Engineer: The target is the bacterial flagellar secretion chaperone FliS: MVKTVYNYLENQVKNADPLDLVIMLYGKAIACLKISKNTIEAGLNTPEDVKKKAENLSKATEIIAYLQGSLNFEKGGEIAKNLNEVYQTLLNELLVANSRNDVQKIADSIEVLEKLKKTWEELKCQDQT

The starting binder is an antibody Fv: VH: EVQLQQSGAELVKPGASVKLSCTASGFTFTDYYMHWVKQRPEQGLEWIGRISPGSGDTRYDPKFQGKATITADTSSNSAYLQVSSLTSEDTAVYYCARRRSPPFAMDYWGQGTSVTVSS VL: DIQMTQTTSSLSASLGDRVTISCRASQDLFVFLNWYQQKPDGTVKLLIYYAEKLHSGVPSRFSGSGSGTDYSLTISNLEQEDVATYFCQQDLGTAWTFGGGTKLEIK

Predicted structure:
Amino acid sequence: MVKTVYNYLENQVKNADPLDLVIMLYGKAIACLKISKNTIEAGLNTPEDVKKKAENLSKATEIIAYLQGSLNFEKGGEIAKNLNEVYQTLLNELLVANSRNDVQKIADSIEVLEKLKKTWEELKCQDQT
Amino acid sequence: EVQLQQSGAELVKPGASVKLSCTASGFTFTDYYMHWVKQRPEQGLEWIGRISPGSGDTRYDPKFQGKATITADTSSNSAYLQVSSLTSEDTAVYYCARRRSPPFAMDYWGQGTSVTVSS
Amino acid sequence: DIQMTQTTSSLSASLGDRVTISCRASQDLFVFLNWYQQKPDGTVKLLIYYAEKLHSGVPSRFSGSGSGTDYSLTISNLEQEDVATYFCQQDLGTAWTFGGGTKLEIK
Repeated sequence: MVKTVYNYLENQVKNADPLDLVIMLYGKAIACLKISKNTIEAGLNTPEDVKKKAENLSKATEIIAYLQGSLNFEKGGEIAKNLNEVYQTLLNELLVANSRNDVQKIADSIEVLEKLKKTWEELKCQDQT
Repeated sequence: EVQLQQSGAELVKPGASVKLSCTASGFTFTDYYMHWVKQRPEQGLEWIGRISPGSGDTRYDPKFQGKATITADTSSNSAYLQVSSLTSEDTAVYYCARRRSPPFAMDYWGQGTSVTVSS
Repeated sequence: DIQMTQTTSSLSASLGDRVTISCRASQDLFVFLNWYQQKPDGTVKLLIYYAEKLHSGVPSRFSGSGSGTDYSLTISNLEQEDVATYFCQQDLGTAWTFGGGTKLEIK
């Protein structure tokens, strides 16, 4: 079951242009953060809840770190430097959010990612028209 | 109620220094960056720098490096701006503002402190 | 560093008008653009953040739009209390530069 979902996702990656990959990674990170946020809001009643919250925050931070590590500073210049600062800010905030179960920090991070994702989607549309 | 109360107006001589204060209430002081912004008469807003009150970490616009010093005291919930070697170019209103990161905005501003540099 | 340009330094409008104030950035801001209102008494308040989101307590006649390098603030149904100078500000990365401001007056 996990391999089947992974294979589907891998096939999407093989067929996507680089911008589509970025948009899909943003979507995955946002989904993981929403799961963590919802699990905290439900009360973290069992050890399984705490594990679910921590694993989904970890997945989101791994995706954000991957996006940060993929920045091209030679071609991107100051834009890449500024995006690097945004990603680093999110990684720092989510580390604190995980340790404190801080729903507001997770929500604020989701909002940043959603705004950036929309920017990438708009850029994709401009390039295709 | 969120408040940023700034110190009173200053009339100072060229070559002196001035230290301005900004006292926070109604929120957790260490959760926010404290920013300082300069506005010369009939001019726009100019970012000076900011501090993280908990860590003391600072960042400055390069044009204010060595001119401005930002500090904070968490026991009094206060941020400070010191402006040294005053000239007529330093005559301005100085604002403090809080900023969370994220959300990426200066969502509350102090009332401003007028500094007049006069011989 | 990111330069912010408001080419209109002053504009005059009538009560009830719809006004648009423009702001241009020297590089893509990814919608990390804020609008501030400075009243004649010097009071500064946040209006809009993330290009379009209204700050708490801001009247709905204020709206923001734009992306990339081009942004605008729109005030619908202009009221006397809207007499102010409006500043855009980039909030991406390491310096927090402001536009030159647009002074709005009621004729």

Where does it sit?

Analyst: On a helical surface where hydrophobic target residues, including I79, L83, V86, V112, L116 and W120, lie among charged ones such as E85, D108, E111 and K115. Heavy-chain CDR-H3 and the light-chain loops supply most contacts. Numbering is sequential along each chain. All structures, and all verdicts on stronger, weaker or unchanged binding, are computed rather than measured.

Engineer: What does the first round, light-chain Y50P, give?

Analyst: A far poorer predicted binder. In the parent sequence, this CDR-L2 tyrosine lies against target E111 and K115; with proline, no reliable pose emerges. Losing the ring and constraining the backbone may both contribute.

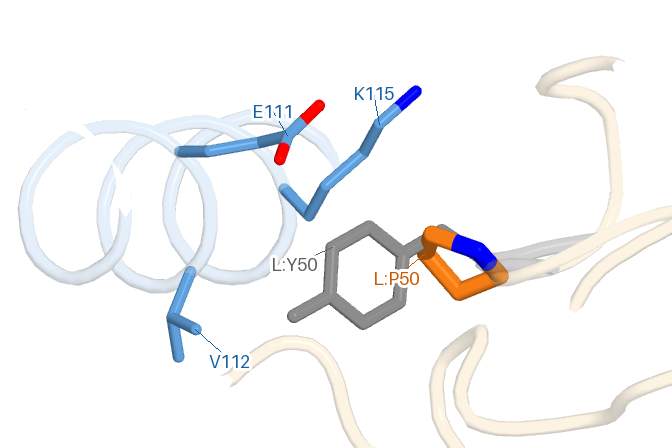
Light-chain Y50P overlaid on the parent pose near target E111, V112 and K115, with the old side chain gray, the new orange and target residues blue. In every panel, a dashed line is a polar contact in that particular model; a bond that most other predictions lack is treated as absent in the text.

Engineer: And heavy-chain R100S, in CDR-H3?

Analyst: It is a much poorer predicted binder. The arginine sits near target K105, an apparent charge repulsion, yet the serine variant cannot be placed with confidence. Arginine may support the loop in ways these contacts do not reveal.

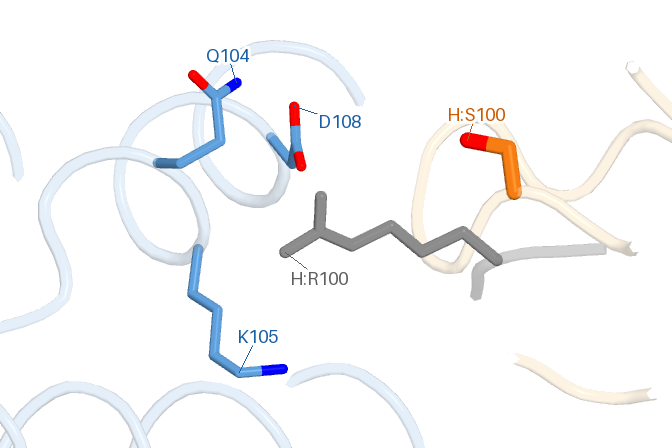
Heavy-chain R100S overlaid on the parent pose near target Q104, K105 and D108.

Engineer: What about heavy-chain P102R/light-chain Q27K?

Analyst: The pair makes a far poorer predicted binder. The CDR-H3 proline rests against target E93, D108 and V112, while the CDR-L1 glutamine touches target E78 and hydrogen-bonds to N82. Positive charges look complementary to those acids, but the pose becomes uncertain, and neither substitution can be blamed alone.

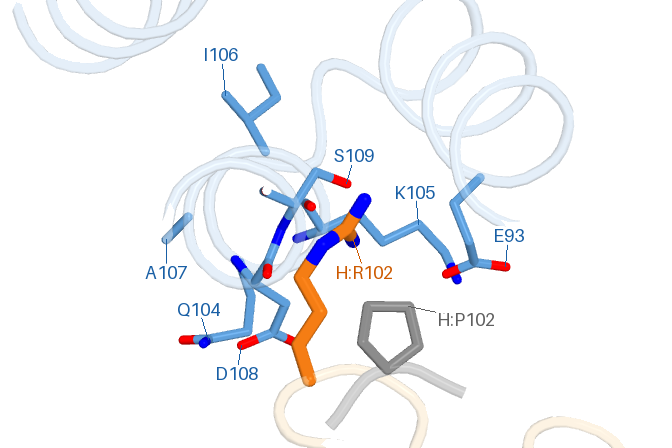
Heavy-chain P102R overlaid on the parent pose near target E93, K105 and D108.

Engineer: How does heavy-chain P102L fare?

Analyst: It is a better predicted binder and becomes the parent sequence. Leucine keeps target E93 and D108 and trades V112 for T89, perhaps because its flexible hydrocarbon side chain reaches farther. Light-chain Y50 picks up target V112, and light-chain T94 gains a hydrogen bond to target N82, although heavy-chain P103 and F104 lose some packing.

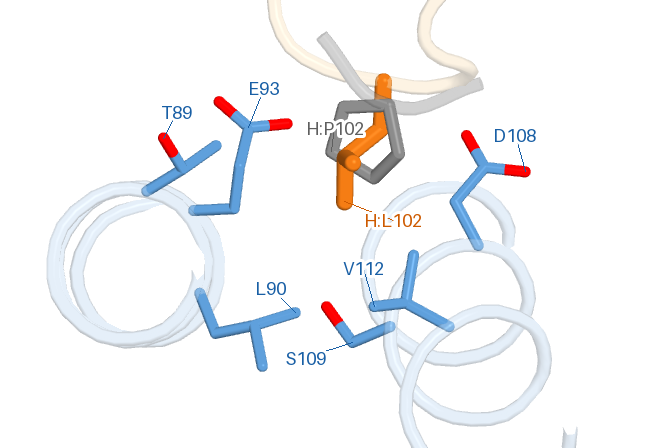
Heavy-chain P102L with target T89, E93, D108 and V112.

Engineer: What comes of light-chain Y50D/K53L?

Analyst: A much poorer predicted binder, with no dependable pose. These CDR-L2 substitutions remove both the ring covering target E111, V112 and K115 and the lysine's salt bridge to E111. Either loss could matter, and aspartate may also repel E111.

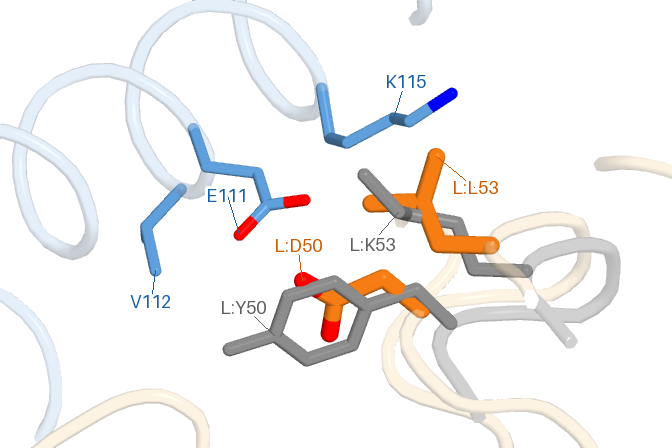
Light-chain Y50D/K53L with target E111, V112 and K115.

Engineer: And light-chain T94D, in CDR-L3?

Analyst: That variant is a far poorer predicted binder. Threonine hydrogen-bonds to target N82 and rests against E85. Aspartate leaves the binding mode unresolved, plausibly because it brings a negative charge beside that glutamate.

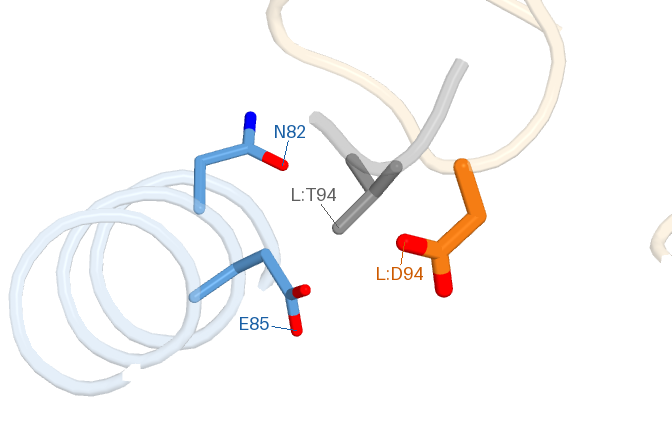
Light-chain T94D overlaid on the parent pose near target N82 and E85.

Engineer: What does heavy-chain S101Y do?

Analyst: It yields a poorer predicted binder. Serine and tyrosine both contact target E93 from CDR-H3, and heavy-chain D31 even gains a salt bridge to target R100. The contacts do not explain the decline.

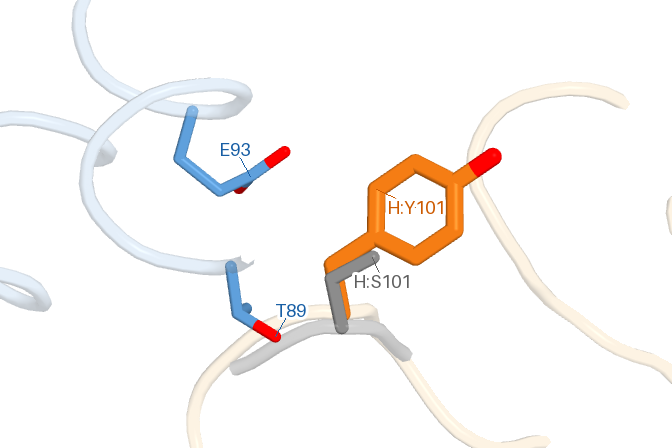
Heavy-chain S101Y with target T89 and E93.

Engineer: How about heavy-chain R100Q?

Analyst: Glutamine makes a far poorer predicted binder, whose placement is uncertain. The arginine has no persistent target contact in this parent sequence, yet neither serine nor glutamine has replaced it successfully. Its charge or its influence on loop shape may matter.

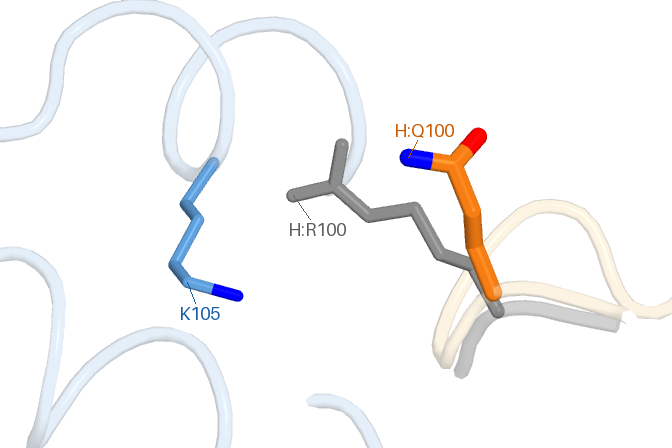
Heavy-chain R100Q with target K105.

Engineer: And heavy-chain R100Y/L102R together?

Analyst: The result is a much poorer predicted binder, without a trustworthy pose. It gives up both that arginine and the leucine lying against target T89, E93 and D108. Moving the positive charge along CDR-H3 apparently does not compensate, though the effects cannot be separated.

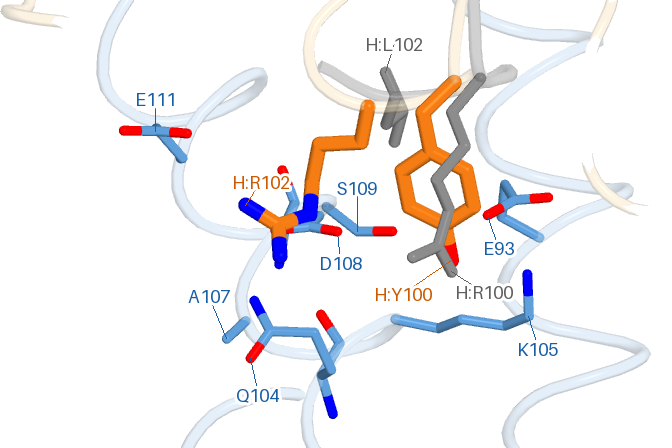
Heavy-chain R100Y/L102R overlaid on the parent pose near target E93, K105 and D108.

Engineer: What happens with heavy-chain L102W/light-chain G93S?

Analyst: This is a far poorer predicted binder. The leucine fits against target T89, E93 and D108, while the CDR-L3 glycine only grazes target E85; their replacements cannot be located reliably. Tryptophan may be too bulky, or the light-chain loop may need glycine's flexibility.

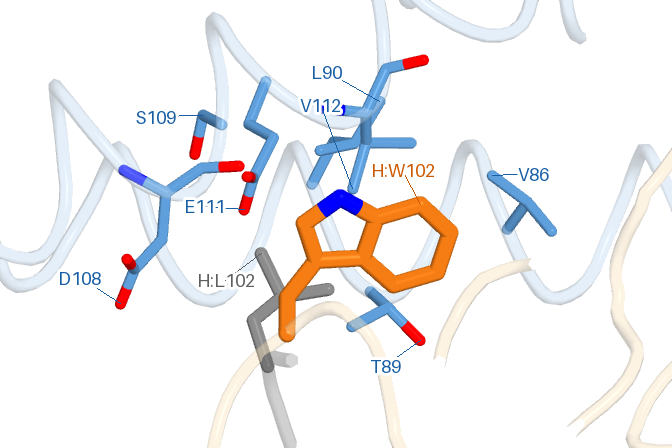
Heavy-chain L102W overlaid on the parent pose near target T89, L90, D108 and V112.

Engineer: And light-chain Y50R?

Analyst: Arginine gives a much poorer predicted binder. It could in principle pair with target E111, but no convincing pose forms. Every replacement so far removes tyrosine's broad contact with target E111, V112 and K115, suggesting that the ring matters more than charge matching.

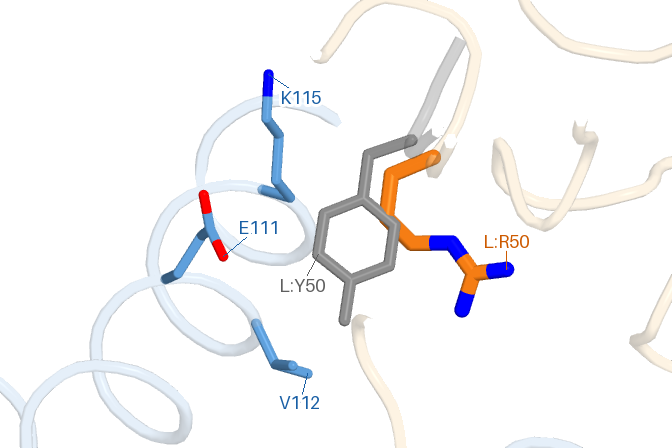
Light-chain Y50R overlaid on the parent pose near target E111, V112 and K115.

Engineer: What about light-chain E52D, in CDR-L2?

Analyst: It is a far better predicted binder, and the substitution joins heavy-chain P102L in the parent sequence. Both acids form a salt bridge with target K115, but the shorter one may seat the antibody differently. Heavy-chain R100 gains a salt bridge to target D108, heavy-chain F104 regains target T89, and light-chain D28 meets target I79. Meanwhile, heavy-chain L102 leaves target E93, and light-chain T94 loses its hydrogen bond.

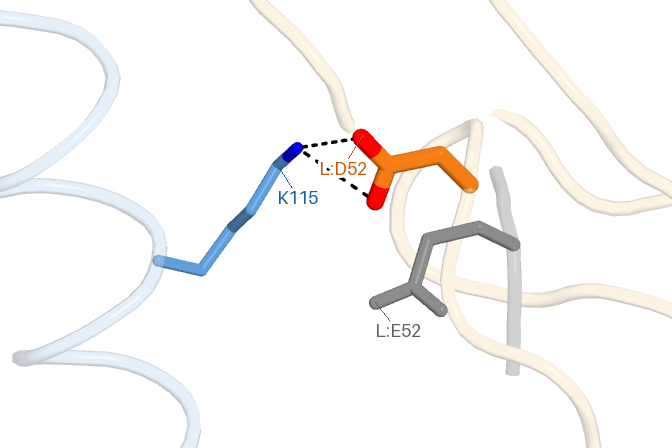
Light-chain E52D with target K115.

Engineer: How does light-chain A95V compare?

Analyst: It makes a far poorer predicted binder. Neither residue holds a target contact, so the branched side chain may act by reshaping CDR-L3. Light-chain Q27 loses target E78, and light-chain D28 loses target I79 and a backbone hydrogen bond to N82. New contacts from heavy-chain R59 and L102 apparently cannot offset this.

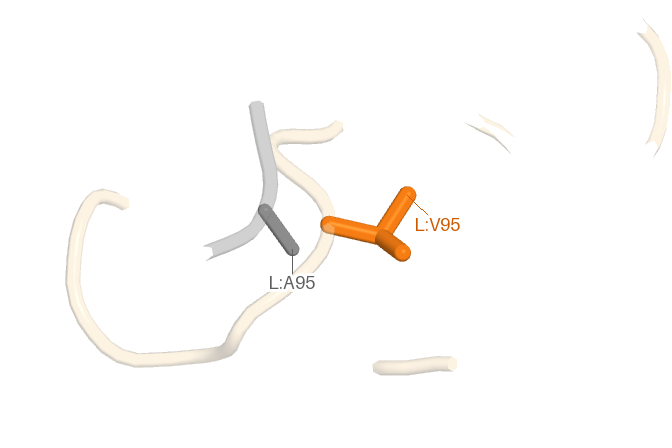
Light-chain A95V, with no target residue close enough to draw.

Engineer: And light-chain T94P?

Analyst: A much poorer predicted binder results. Threonine's packing against target E85 gives way to glancing contact with E78 and N82. Light-chain D28 again loses target I79 and N82 despite heavy-chain gains, suggesting that changes in CDR-L3 can unsettle neighboring CDR-L1.

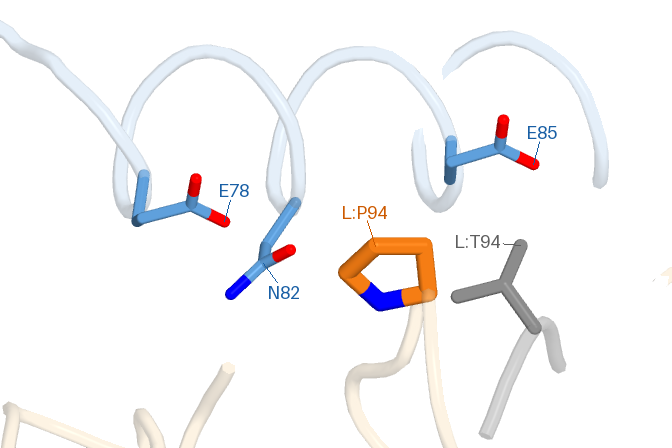
Light-chain T94P with target E78, N82 and E85.

Engineer: What does heavy-chain L102S/light-chain D52Q give?

Analyst: A far poorer predicted binder, with no settled pose. Serine shrinks the side chain that now meets target T89, D108 and V112, while glutamine removes the charge paired with target K115. Either could be responsible.

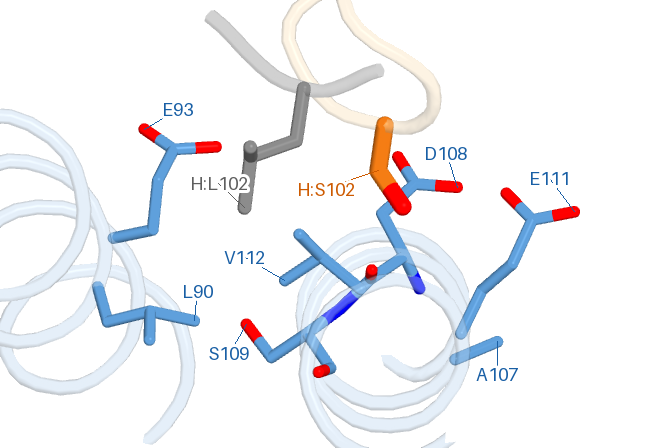
Heavy-chain L102S overlaid on the parent pose near target L90, D108 and V112.

Engineer: How about light-chain F30L/L92F?

Analyst: Together they make a better predicted binder, and both enter the parent sequence. In CDR-L1, leucine keeps target W120 but gives up L116 and T119. In CDR-L3, phenylalanine keeps target N82 and adds hydrophobic I79 and L83. The ring may be better placed there, though neither substitution is tested alone. Heavy-chain D31 and R59 also gain salt bridges to target R100 and E85, respectively. Heavy-chain L102 trades target D108 and V112 for L90, and light-chain Q27 leaves target E78.

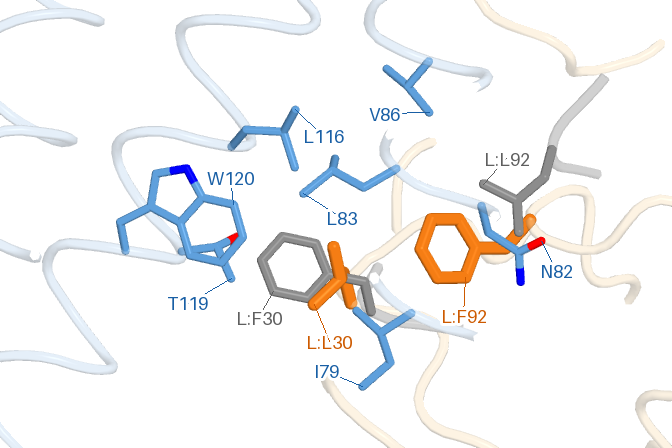
Light-chain F30L/L92F with target I79, N82, L83, L116 and W120.

Engineer: And heavy-chain D31E, in CDR-H1?

Analyst: It is a comparable predicted binder, so the parent sequence stays. Aspartate's salt bridge to target R100 dwindles to a faint touch with the longer glutamate, suggesting that this bridge contributes little.

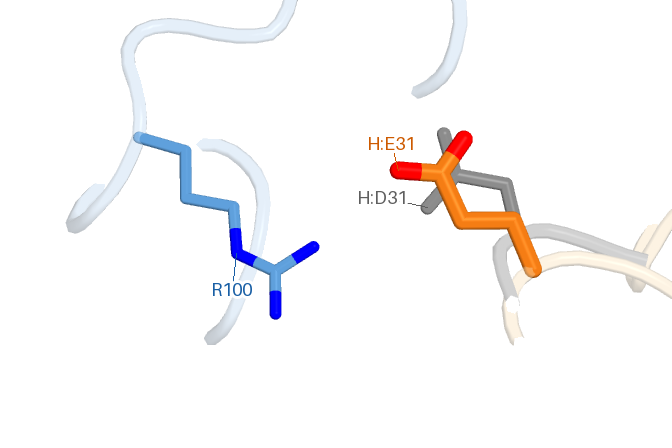
Heavy-chain D31E with target R100.

Engineer: Which design is best overall?

Analyst: The one carrying heavy-chain P102L and light-chain F30L/E52D/L92F, a far better predicted binder than the start, with a confidently modelled interface: VH: EVQLQQSGAELVKPGASVKLSCTASGFTFTDYYMHWVKQRPEQGLEWIGRISPGSGDTRYDPKFQGKATITADTSSNSAYLQVSSLTSEDTAVYYCARRRSLPFAMDYWGQGTSVTVSS VL: DIQMTQTTSSLSASLGDRVTISCRASQDLLVFLNWYQQKPDGTVKLLIYYADKLHSGVPSRFSGSGSGTDYSLTISNLEQEDVATYFCQQDFGTAWTFGGGTKLEIK

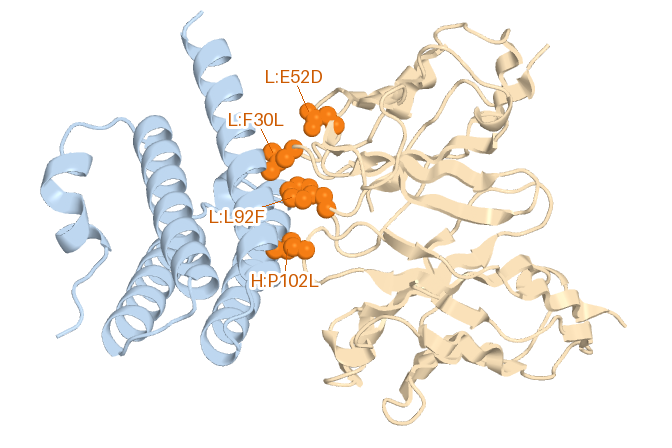
The whole final complex, with the target pale blue, the binder pale orange and side chains that differ from the start as orange spheres.

Engineer: So what does this target want from a binder?

Analyst: The predictions favor hydrophobic and aromatic side chains along its helices. Light-chain F92 covers target I79, N82 and L83; light-chain L30 meets target W120; light-chain F32 covers target V86, V112 and L116; and light-chain Y50 spans target E111, V112 and K115. Heavy-chain L102 supplies a medium-sized hydrophobe at target T89 and L90, with heavy-chain F104 at target V86.

Around that core, they favor complementary charges: above all a short acid at light-chain 52 for target K115, along with heavy-chain R100 for target D108 and heavy-chain R59 for target E85.

They disfavor replacing light-chain Y50 or heavy-chain R100, putting aspartate or proline at light-chain 94, and introducing valine at light-chain 95 or tyrosine at heavy-chain 101. Arginine, tryptophan and serine at heavy-chain 102 also look risky, though each appears only alongside another substitution. Even a residue with no target contact may not be free to change.